Designing a nanobody against small, acid-soluble spore protein N

A phenylalanine stands out on one helix of small, acid-soluble spore protein N from Bacillales, a large aromatic ring in a stretch rich in glutamine and other polar residues. This protein is the target, and the binder is a nanobody of 123 residues.

Target sequence: MQDKQDKRRTFQEAQQSHQQVTDMYSAIEKTAPNYGTELKHVKQEVNEAFQQIQSALVTASEHQREQLKQFEQDIQAIVNEVNSEDY

Starting binder sequence: EVQLVESGGGLVQPGGSLTLSCAASGFDVSGDLMAWYRQAPGKKRELVAYIWGDFLIYYMDSVKGRFTISRDNAKNSVYLQMNSLRAEDTAVYYCAKAEGGLGVYYPEGYLYWGQGTLVTVSS

Co-folded model of the target and the binder:
């Protein structure tokens, strides 16, 4: 069912996932002894958040789409930063 | 100039396997979201899988467990390993480059496409 409840829940899940991963990433410390474990956790959450954002885009309204684009750009920045640390 | 060249398509029996390759030039595949799409006759083009970085990977539900997307940065190439092929997998498969993640759901000119490679799964 692609009614208003489904679209609202899907968008809210993407919004929550985006907020959770951005908060988690901003809180990790490269000098902390648990950095590697926290980074692995961030990678898992990024993957989930990106998939939630893609799912929400399928049914997004015009104004929801604009917000989801911003969420996706935030995820893109995290992905690019994490990938550069392997080199 | 951005170019994407797909290869590896062909005729295969149900249950068989194929590996599709996408050779990229004009950019580094490591920096962008790379995707495979497919289009069956009379149907809309649909997202099959994407890869971004070393860890962000997606598969559509019908191919999960059967297909594997991968990337070789040294060869500047992306691959789609297709196992346990079914008749419904018959389609032209396209490699695509998105500008970051933004292009996956906005088809109006932000994705770069290859010419496609035909996969036919038939008895």
């Amino acid at each position: 069912m692609q009614d208003k409840q489904d679209k609202r829940r899907t968008f809210q899940e993407a919004q929550q996932s985006h907020q959770q991963v951005t908060d988690m990433y901003s809180a990790i410390e490269k000098t902390a002894p648990n950095y590697g474990t926290e980074l692995k956790h961030v990678k898992q959450e990024v993957n989930e958040a990106f998939q939630q954002i893609q799912s929400a885009l399928v049914t997004a309204s015009e104004h929801q789409r604009e917000q989801l684009k911003q969420f996706e750009q935030d995820i893109q920045a995290i992905v690019n930063e994490v990938n550069s640390e392997d080199y | 100039e951005v170019q994407l060249v797909e290869s590896g398509g062909g005729l295969v029996q149900p249950g068989g396997s194929l590996t599709l390759s996408c050779a990229a030039s004009g950019f580094d595949v490591s920096g962008d979201l790379m995707a495979w799409y497919r289009q069956a006759p009379g149907k809309k083009r649909e997202l099959v899988a994407y890869i971004w970085g070393d860890f962000l990977i997606y598969y559509m539900d019908s191919v999960k467990g059967r297909f594997t997307i991968s990337r070789d940065n040294a060869k500047n190439s992306v691959y789609l390993q297709m196992n346990s092929l079914r008749a419904e997998d018959t389609a032209v498969y396209y490699c695509a480059k998105a500008e970051g993640g933004l292009g996956v759901y906005y088809p109006e000119g932000y994705l770069y496409w290859g010419q496609g490679t035909l996969v036919t799964v038939s008895s």

All structures and binding changes described here are computed predictions, not measurements. Residues are numbered sequentially along each chain, not by an antibody scheme, and CDR1, CDR2 and CDR3 are the binder's three variable loops. Each design is made from the best design so far and compared with it.

1. With F55I in CDR2, the binder is expected to bind less tightly than the starting design. The replacement trades a flat aromatic ring for a smaller, branched side chain. Neither version can be placed reliably on the target, so contacts cannot explain the loss. Phe55 stays.

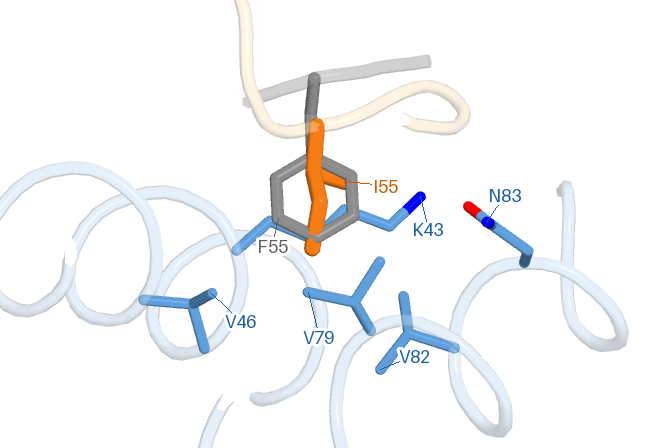
F55I is shown near target Lys43, Val46, Val79, Val82 and Asn83, with the old side chain gray, the new one orange and the target's residues blue. Throughout, dashed lines are the polar contacts of just the one model drawn; the text counts only contacts that most of the models share.

2. Relative to the best design so far, I57V makes the predicted interaction neither appreciably stronger nor weaker. Valine shortens this CDR2 side chain by one carbon and keeps its branching. The binding geometry remains uncertain, and the replacement is not carried forward.

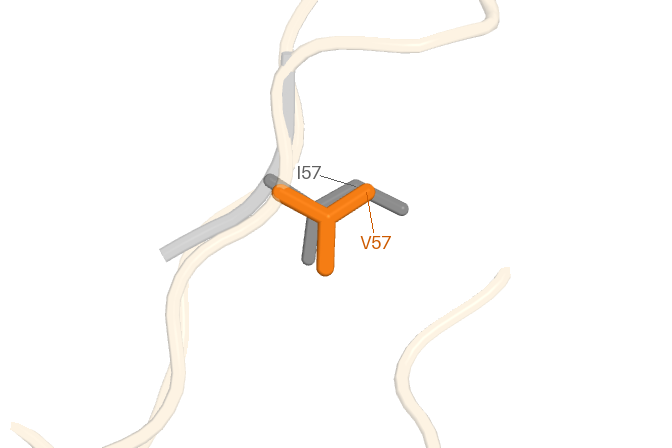
I57V is shown with no target residue close enough to be drawn.

3. With L33Y/D54E, the binder appears in the model to bind less tightly. Leu33 in CDR1 becomes a larger aromatic residue, while Asp54 in CDR2 lengthens but keeps its negative charge. There are no dependable contacts before or after, and the two effects cannot be separated. The starting design is retained.

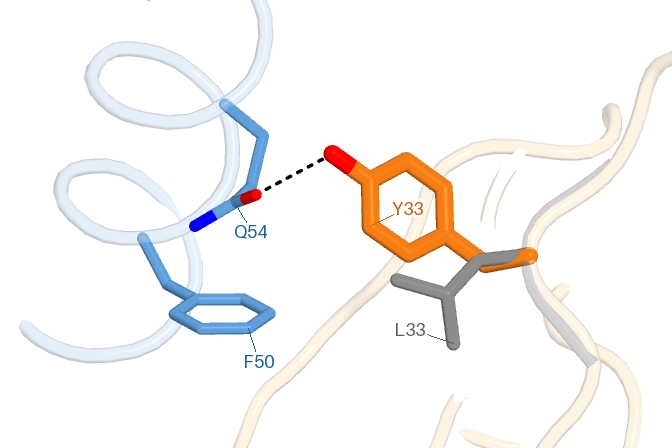
L33Y is shown near target Phe50 and Gln54, with the old binder laid onto the new pose.

4. Y106L is predicted to be favorable for binding. The binder now takes a defined position on the target, yet the new Leu106 in CDR3 makes no consistent contact with it. The gain may be indirect, perhaps through the shape of the loop. This becomes the best design so far.

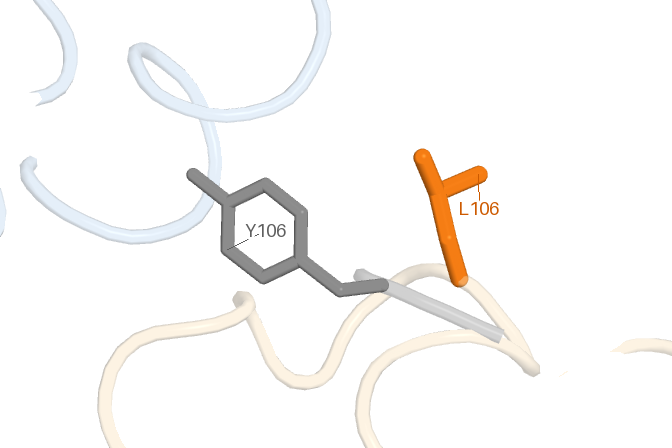
Y106L is shown with the old binder laid onto the new pose and no target residue near enough to be drawn.

5. The predicted binding outlook for G53L/G101Y is strongly negative. Beforehand, Gly53 in CDR2 grazes target Asn83, and Gly101 in CDR3 makes a backbone hydrogen bond to target Glu72. Afterward, the binder has no clear placement. Glycine fits tight spaces and permits unusual backbone angles, so a bulky side chain at either position may disturb the fit. Both glycines stay.

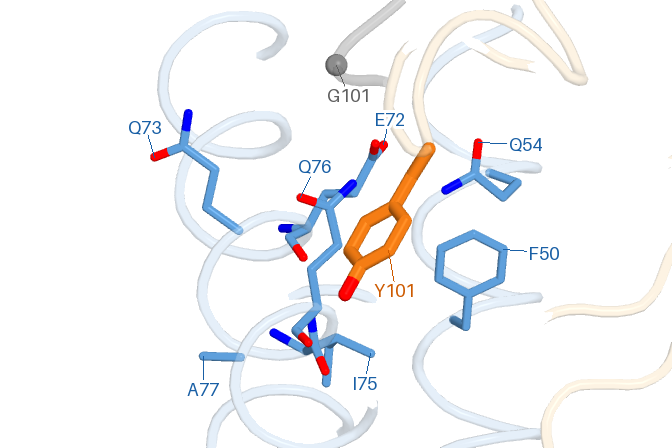
G101Y is shown on the earlier design's pose, among target residues including Phe50, Gln54, Glu72 and Gln76.

6. With D54H/L56F, the binder is expected to bind much less tightly. In CDR2, Asp54 makes a backbone hydrogen bond to target Asn83 but lies near the like charge of target Asp86, and Leu56 rests against target Phe50. Histidine could ease the repulsion and phenylalanine could offer ring stacking, yet the modelled complex becomes uncertain. One or both larger side chains may fit poorly, and neither is kept.

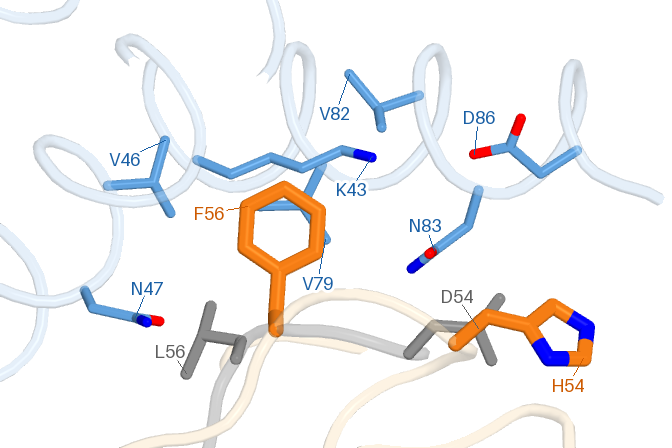
L56F and D54H are shown with target residues including Asn47, Val79, Asn83 and Asp86.

7. Relative to the best design so far, Y58F/G101I makes the computed interaction far weaker. Tyr58 in CDR2 only brushes target Gln51, while binder Gly101 has its backbone hydrogen bond to target Glu72. Neither contact can be followed in the variant, whose position is unresolved. This second loss involving Gly101 casts suspicion on adding a side chain there, although neither design isolates it. The pair is dropped.

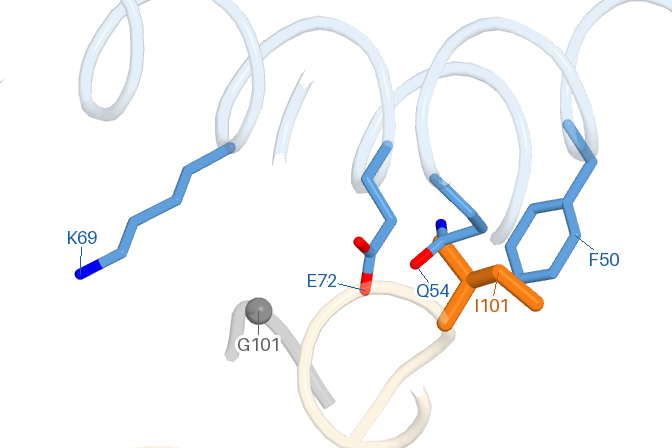
G101I is shown on the earlier design's pose, near target Phe50, Gln54, Lys69 and Glu72.

8. F55W is predicted to be about neutral for binding. Like phenylalanine, tryptophan lies against target Lys43, Val46, Val79 and Val82 and makes a backbone hydrogen bond to target Asn47. It adds a hydrogen bond to target Asn83, but binder Asp54 loses its own to that residue, so the changes may cancel. This largely nonpolar patch seems to accept either aromatic ring. Phe55 is retained.

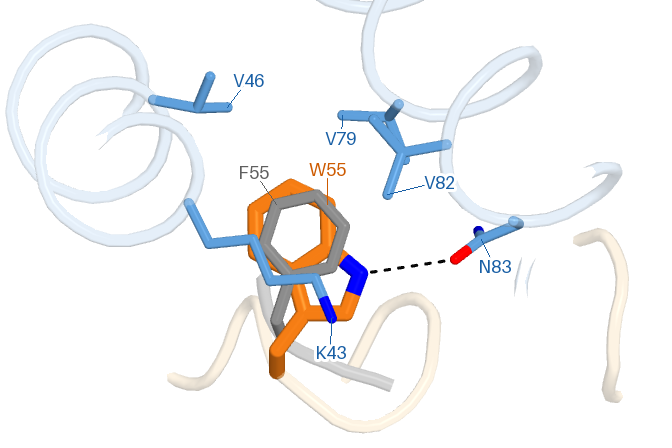
F55W is shown with target Lys43, Val46, Val79, Val82 and Asn83.

9. For L102F, the modelled binding outlook is negative. Leu102 in CDR3 makes only glancing contact with target Arg65. An aromatic ring can pair well with arginine, but the variant yields no reliable complex in which to look for such a pairing, and the slight original contact does not explain the loss. Leu102 stays.

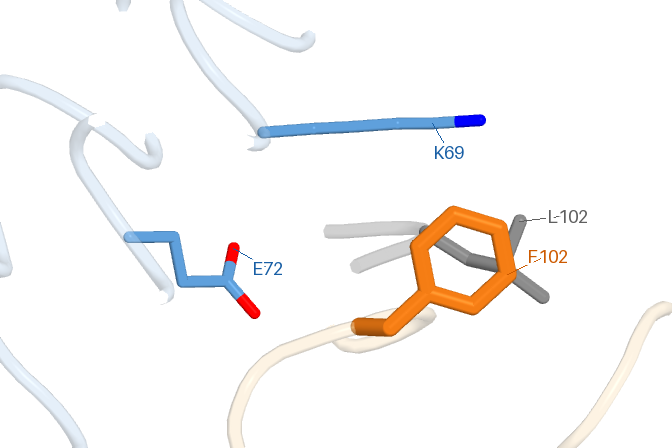
L102F is shown on the earlier design's pose, near target Lys69 and Glu72.

10. With Y58F/G103S, the binder is expected to bind much more tightly. Gly103 in CDR3 only skims target Gln54 and Leu57, whereas Ser103 hydrogen-bonds to the backbone of Gln54 and sits against target Leu57 and Val58. Binder Phe58, lacking the tyrosine hydroxyl, turns a light touch on target Gln51 into close contact, and binder Leu106 now meets target Val58. The small serine may anchor CDR3 along the helix, though the credit belongs to the pair. Since Y58F also occurs in design 7, G101I looks the likelier cause of that loss. Both replacements join Y106L in the best design so far.

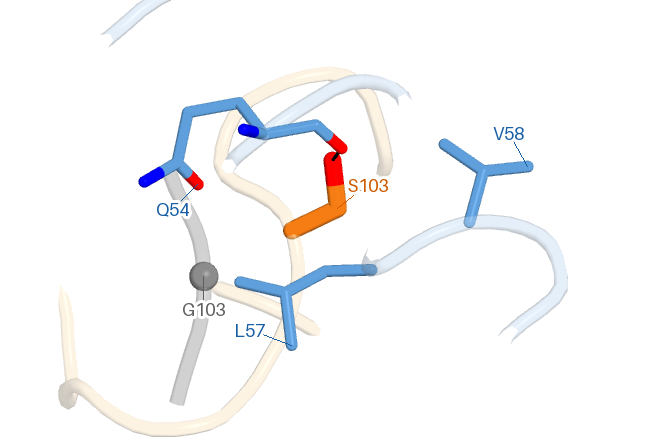
G103S is shown with target Gln54, Leu57 and Val58.

11. Relative to the best design so far, L33W makes the predicted interaction far weaker. Binder Leu33 lies against target Phe50, and with tryptophan there the binder no longer settles into a definite position. The double ring is probably too large for the space, a reading consistent with the loss in design 3, which includes tyrosine here. Leu33 stays.

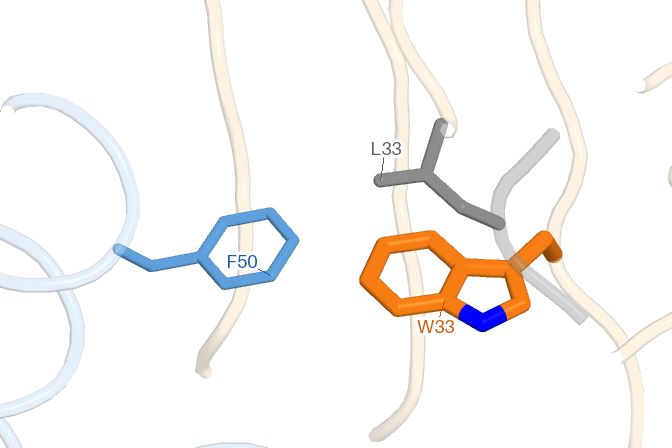
L33W is shown beside target Phe50.

12. With D54Q/G101Q, the modelled binder appears to bind much less tightly. At this stage binder Asp54 just reaches target Asn83, and binder Gly101 lightly contacts target Leu57, Arg65, Lys69 and Glu72. Glutamine might seem suited to such mostly polar surroundings, but no trustworthy arrangement emerges. Aromatic, branched and polar residues at position 101 have now all accompanied large losses, suggesting a need for glycine, though always alongside a second replacement. The pair is discarded.

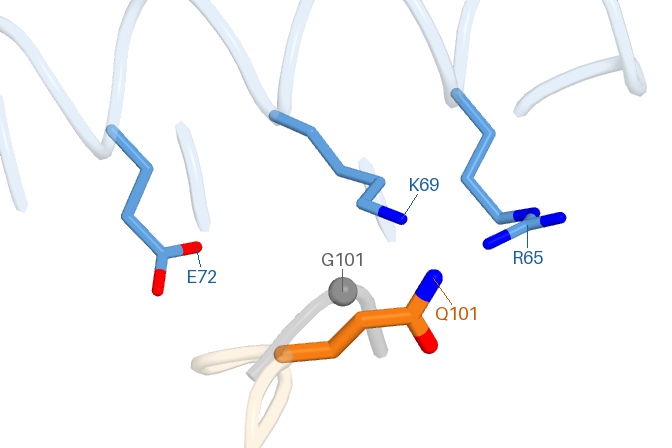
G101Q is shown on the earlier design's pose, near target Arg65, Lys69 and Glu72.

13. W52K/S103W is predicted to be highly unfavorable for binding. Trp52 in CDR2 leans on target Phe50 and Gln76, and binder Ser103 bonds to the target backbone at Gln54 while contacting Leu57 and Val58. The variant cannot be placed with confidence. Lysine would bring a charge beside a nonpolar ring, and tryptophan replaces a small hydrogen-bonding group with a very bulky one. Either could account for the loss, and neither is adopted.

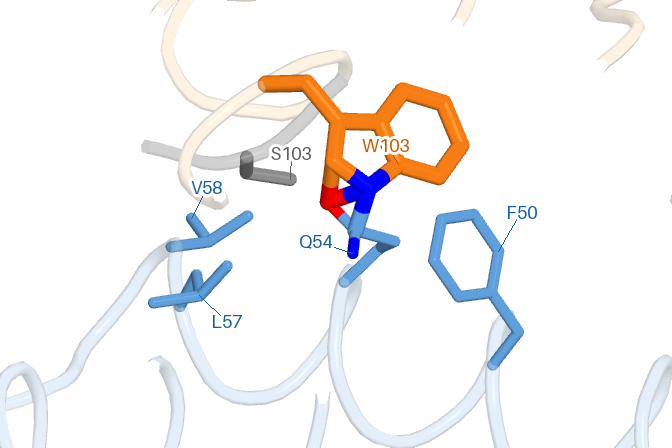
S103W is shown with target Phe50, Gln54, Leu57 and Val58.

14. The computed binding outlook for W52L/Y105F is positive. Binder Leu52 keeps the contact with target Gln76 but gives up the one with target Phe50, so a large ring seems unnecessary here. In CDR3, Tyr105 lies against target Gln54, Ser55 and Val58, whereas Phe105 covers Gln51, Gln54 and Ser55. The smaller, nonpolar side chains may let the loops seat more comfortably, but their separate contributions are unknown. Both are carried into the best design so far.

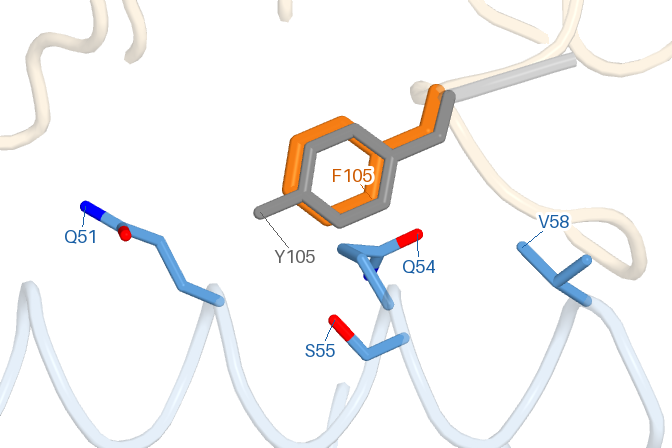
Y105F is shown with target Gln51, Gln54, Ser55 and Val58.

15. With L56G, the binder is expected to bind far less tightly. Glycine removes the side chain that binder Leu56 presses against target Phe50, and the complex loses its defined geometry. Lost nonpolar contact and a looser CDR2 are both plausible causes. Together with design 6, which includes phenylalanine here, this suggests that leucine is close to the preferred size and shape. Leu56 stays.

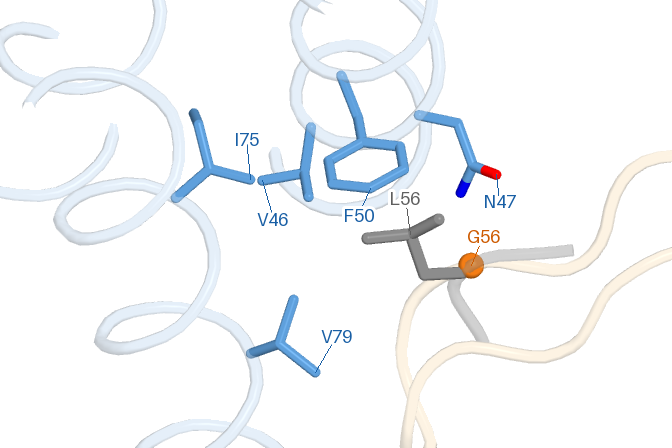
L56G is shown on the earlier design's pose, near target Val46, Asn47, Phe50, Ile75 and Val79.

16. Relative to the best design so far, G53T/F55W makes the modelled interaction much weaker. Binder Gly53 grazes target Val79 and Asn83, and binder Phe55 occupies the valine-rich patch beside them. The variant has no dependable interface. Because F55W alone is about neutral in design 8, crowding by threonine is the likelier cause, although that comparison involves an earlier binder. Neither replacement is kept.

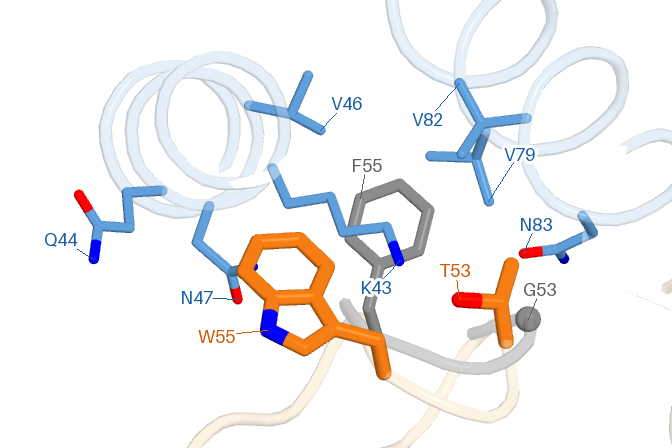
F55W and G53T are shown on the earlier design's pose, with target residues including Lys43, Val46, Val79, Val82 and Asn83.

17. With Y50H/I57T, the binder appears in the prediction to bind far less tightly. In CDR2, binder Tyr50 contacts target Phe50, and binder Ile57 makes a backbone hydrogen bond to target Asn47. After the change, the binder's position is uncertain. Histidine may cover the target ring less well, while threonine, though able to make the same backbone bond, may support the loop differently. The pair is set aside.

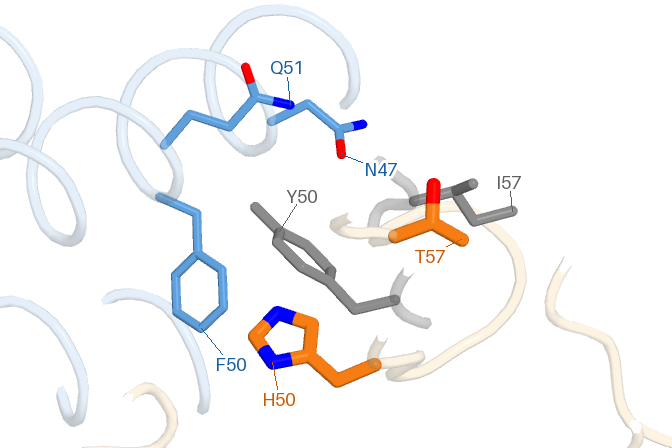
I57T and Y50H are shown with target Asn47, Phe50 and Gln51.

18. L52P/F55W is computed to be strongly unfavorable for binding. Binder Leu52 rests on target Gln76 and binder Phe55 on the valine-rich patch, but neither contact can be established in the variant. Proline restricts the backbone and removes an amide hydrogen, so it may distort CDR2. The earlier tolerance of tryptophan at position 55 supports this inference without proving it. Both replacements are dropped.

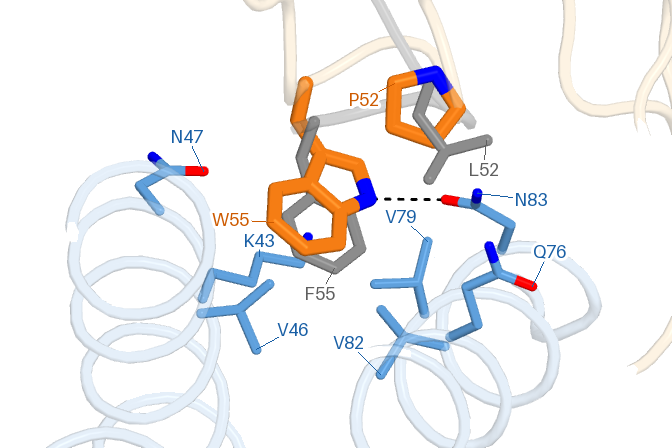
F55W and L52P are shown with target residues including Val46, Asn47, Gln76, Val79 and Val82.

The best design overall is design 14, which carries W52L/Y58F/G103S/Y105F/Y106L. It is predicted to bind far better than the starting design, and its interface is modelled with confidence.

Final binder sequence: EVQLVESGGGLVQPGGSLTLSCAASGFDVSGDLMAWYRQAPGKKRELVAYILGDFLIFYMDSVKGRFTISRDNAKNSVYLQMNSLRAEDTAVYYCAKAEGGLSVFLPEGYLYWGQGTLVTVSS

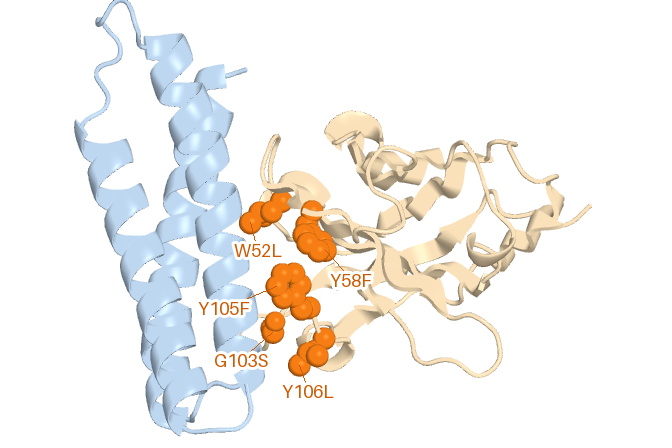
The whole final complex is shown with the target pale blue, the binder pale orange and the side chains that differ from the start as orange spheres.

The predictions favor a binder that surrounds target Phe50 with closely fitted, largely nonpolar side chains, here Leu33, Tyr50 and Leu56. They also favor an aromatic ring at binder position 55, lying over target Lys43, Val46, Val79 and Val82. Backbone hydrogen bonds from binder Asp54 to target Asn83 and from binder Ile57 to target Asn47 flank that ring, while binder Leu52 and Phe58 cover target Gln76 and Gln51, respectively.

In CDR3, the favored arrangement has a small hydrogen-bonding serine at position 103, which joins the backbone of binder Val104 in holding target Gln54. Nonpolar Phe105 and Leu106 extend the contact along the target helix from Gln51 to Val58.

The clearest things to avoid are a bulky ring at binder position 33, removal of the side chain at 56, isoleucine at 55 and phenylalanine at 102. On the less direct evidence of paired replacements, the predictions also favor keeping Gly53, Asp54 and Gly101, and avoiding lysine or proline at 52, bulk at 103, and more polar residues at 50 and 57 together. On this helical surface, they favor modest adjustments of fit over large additions of bulk.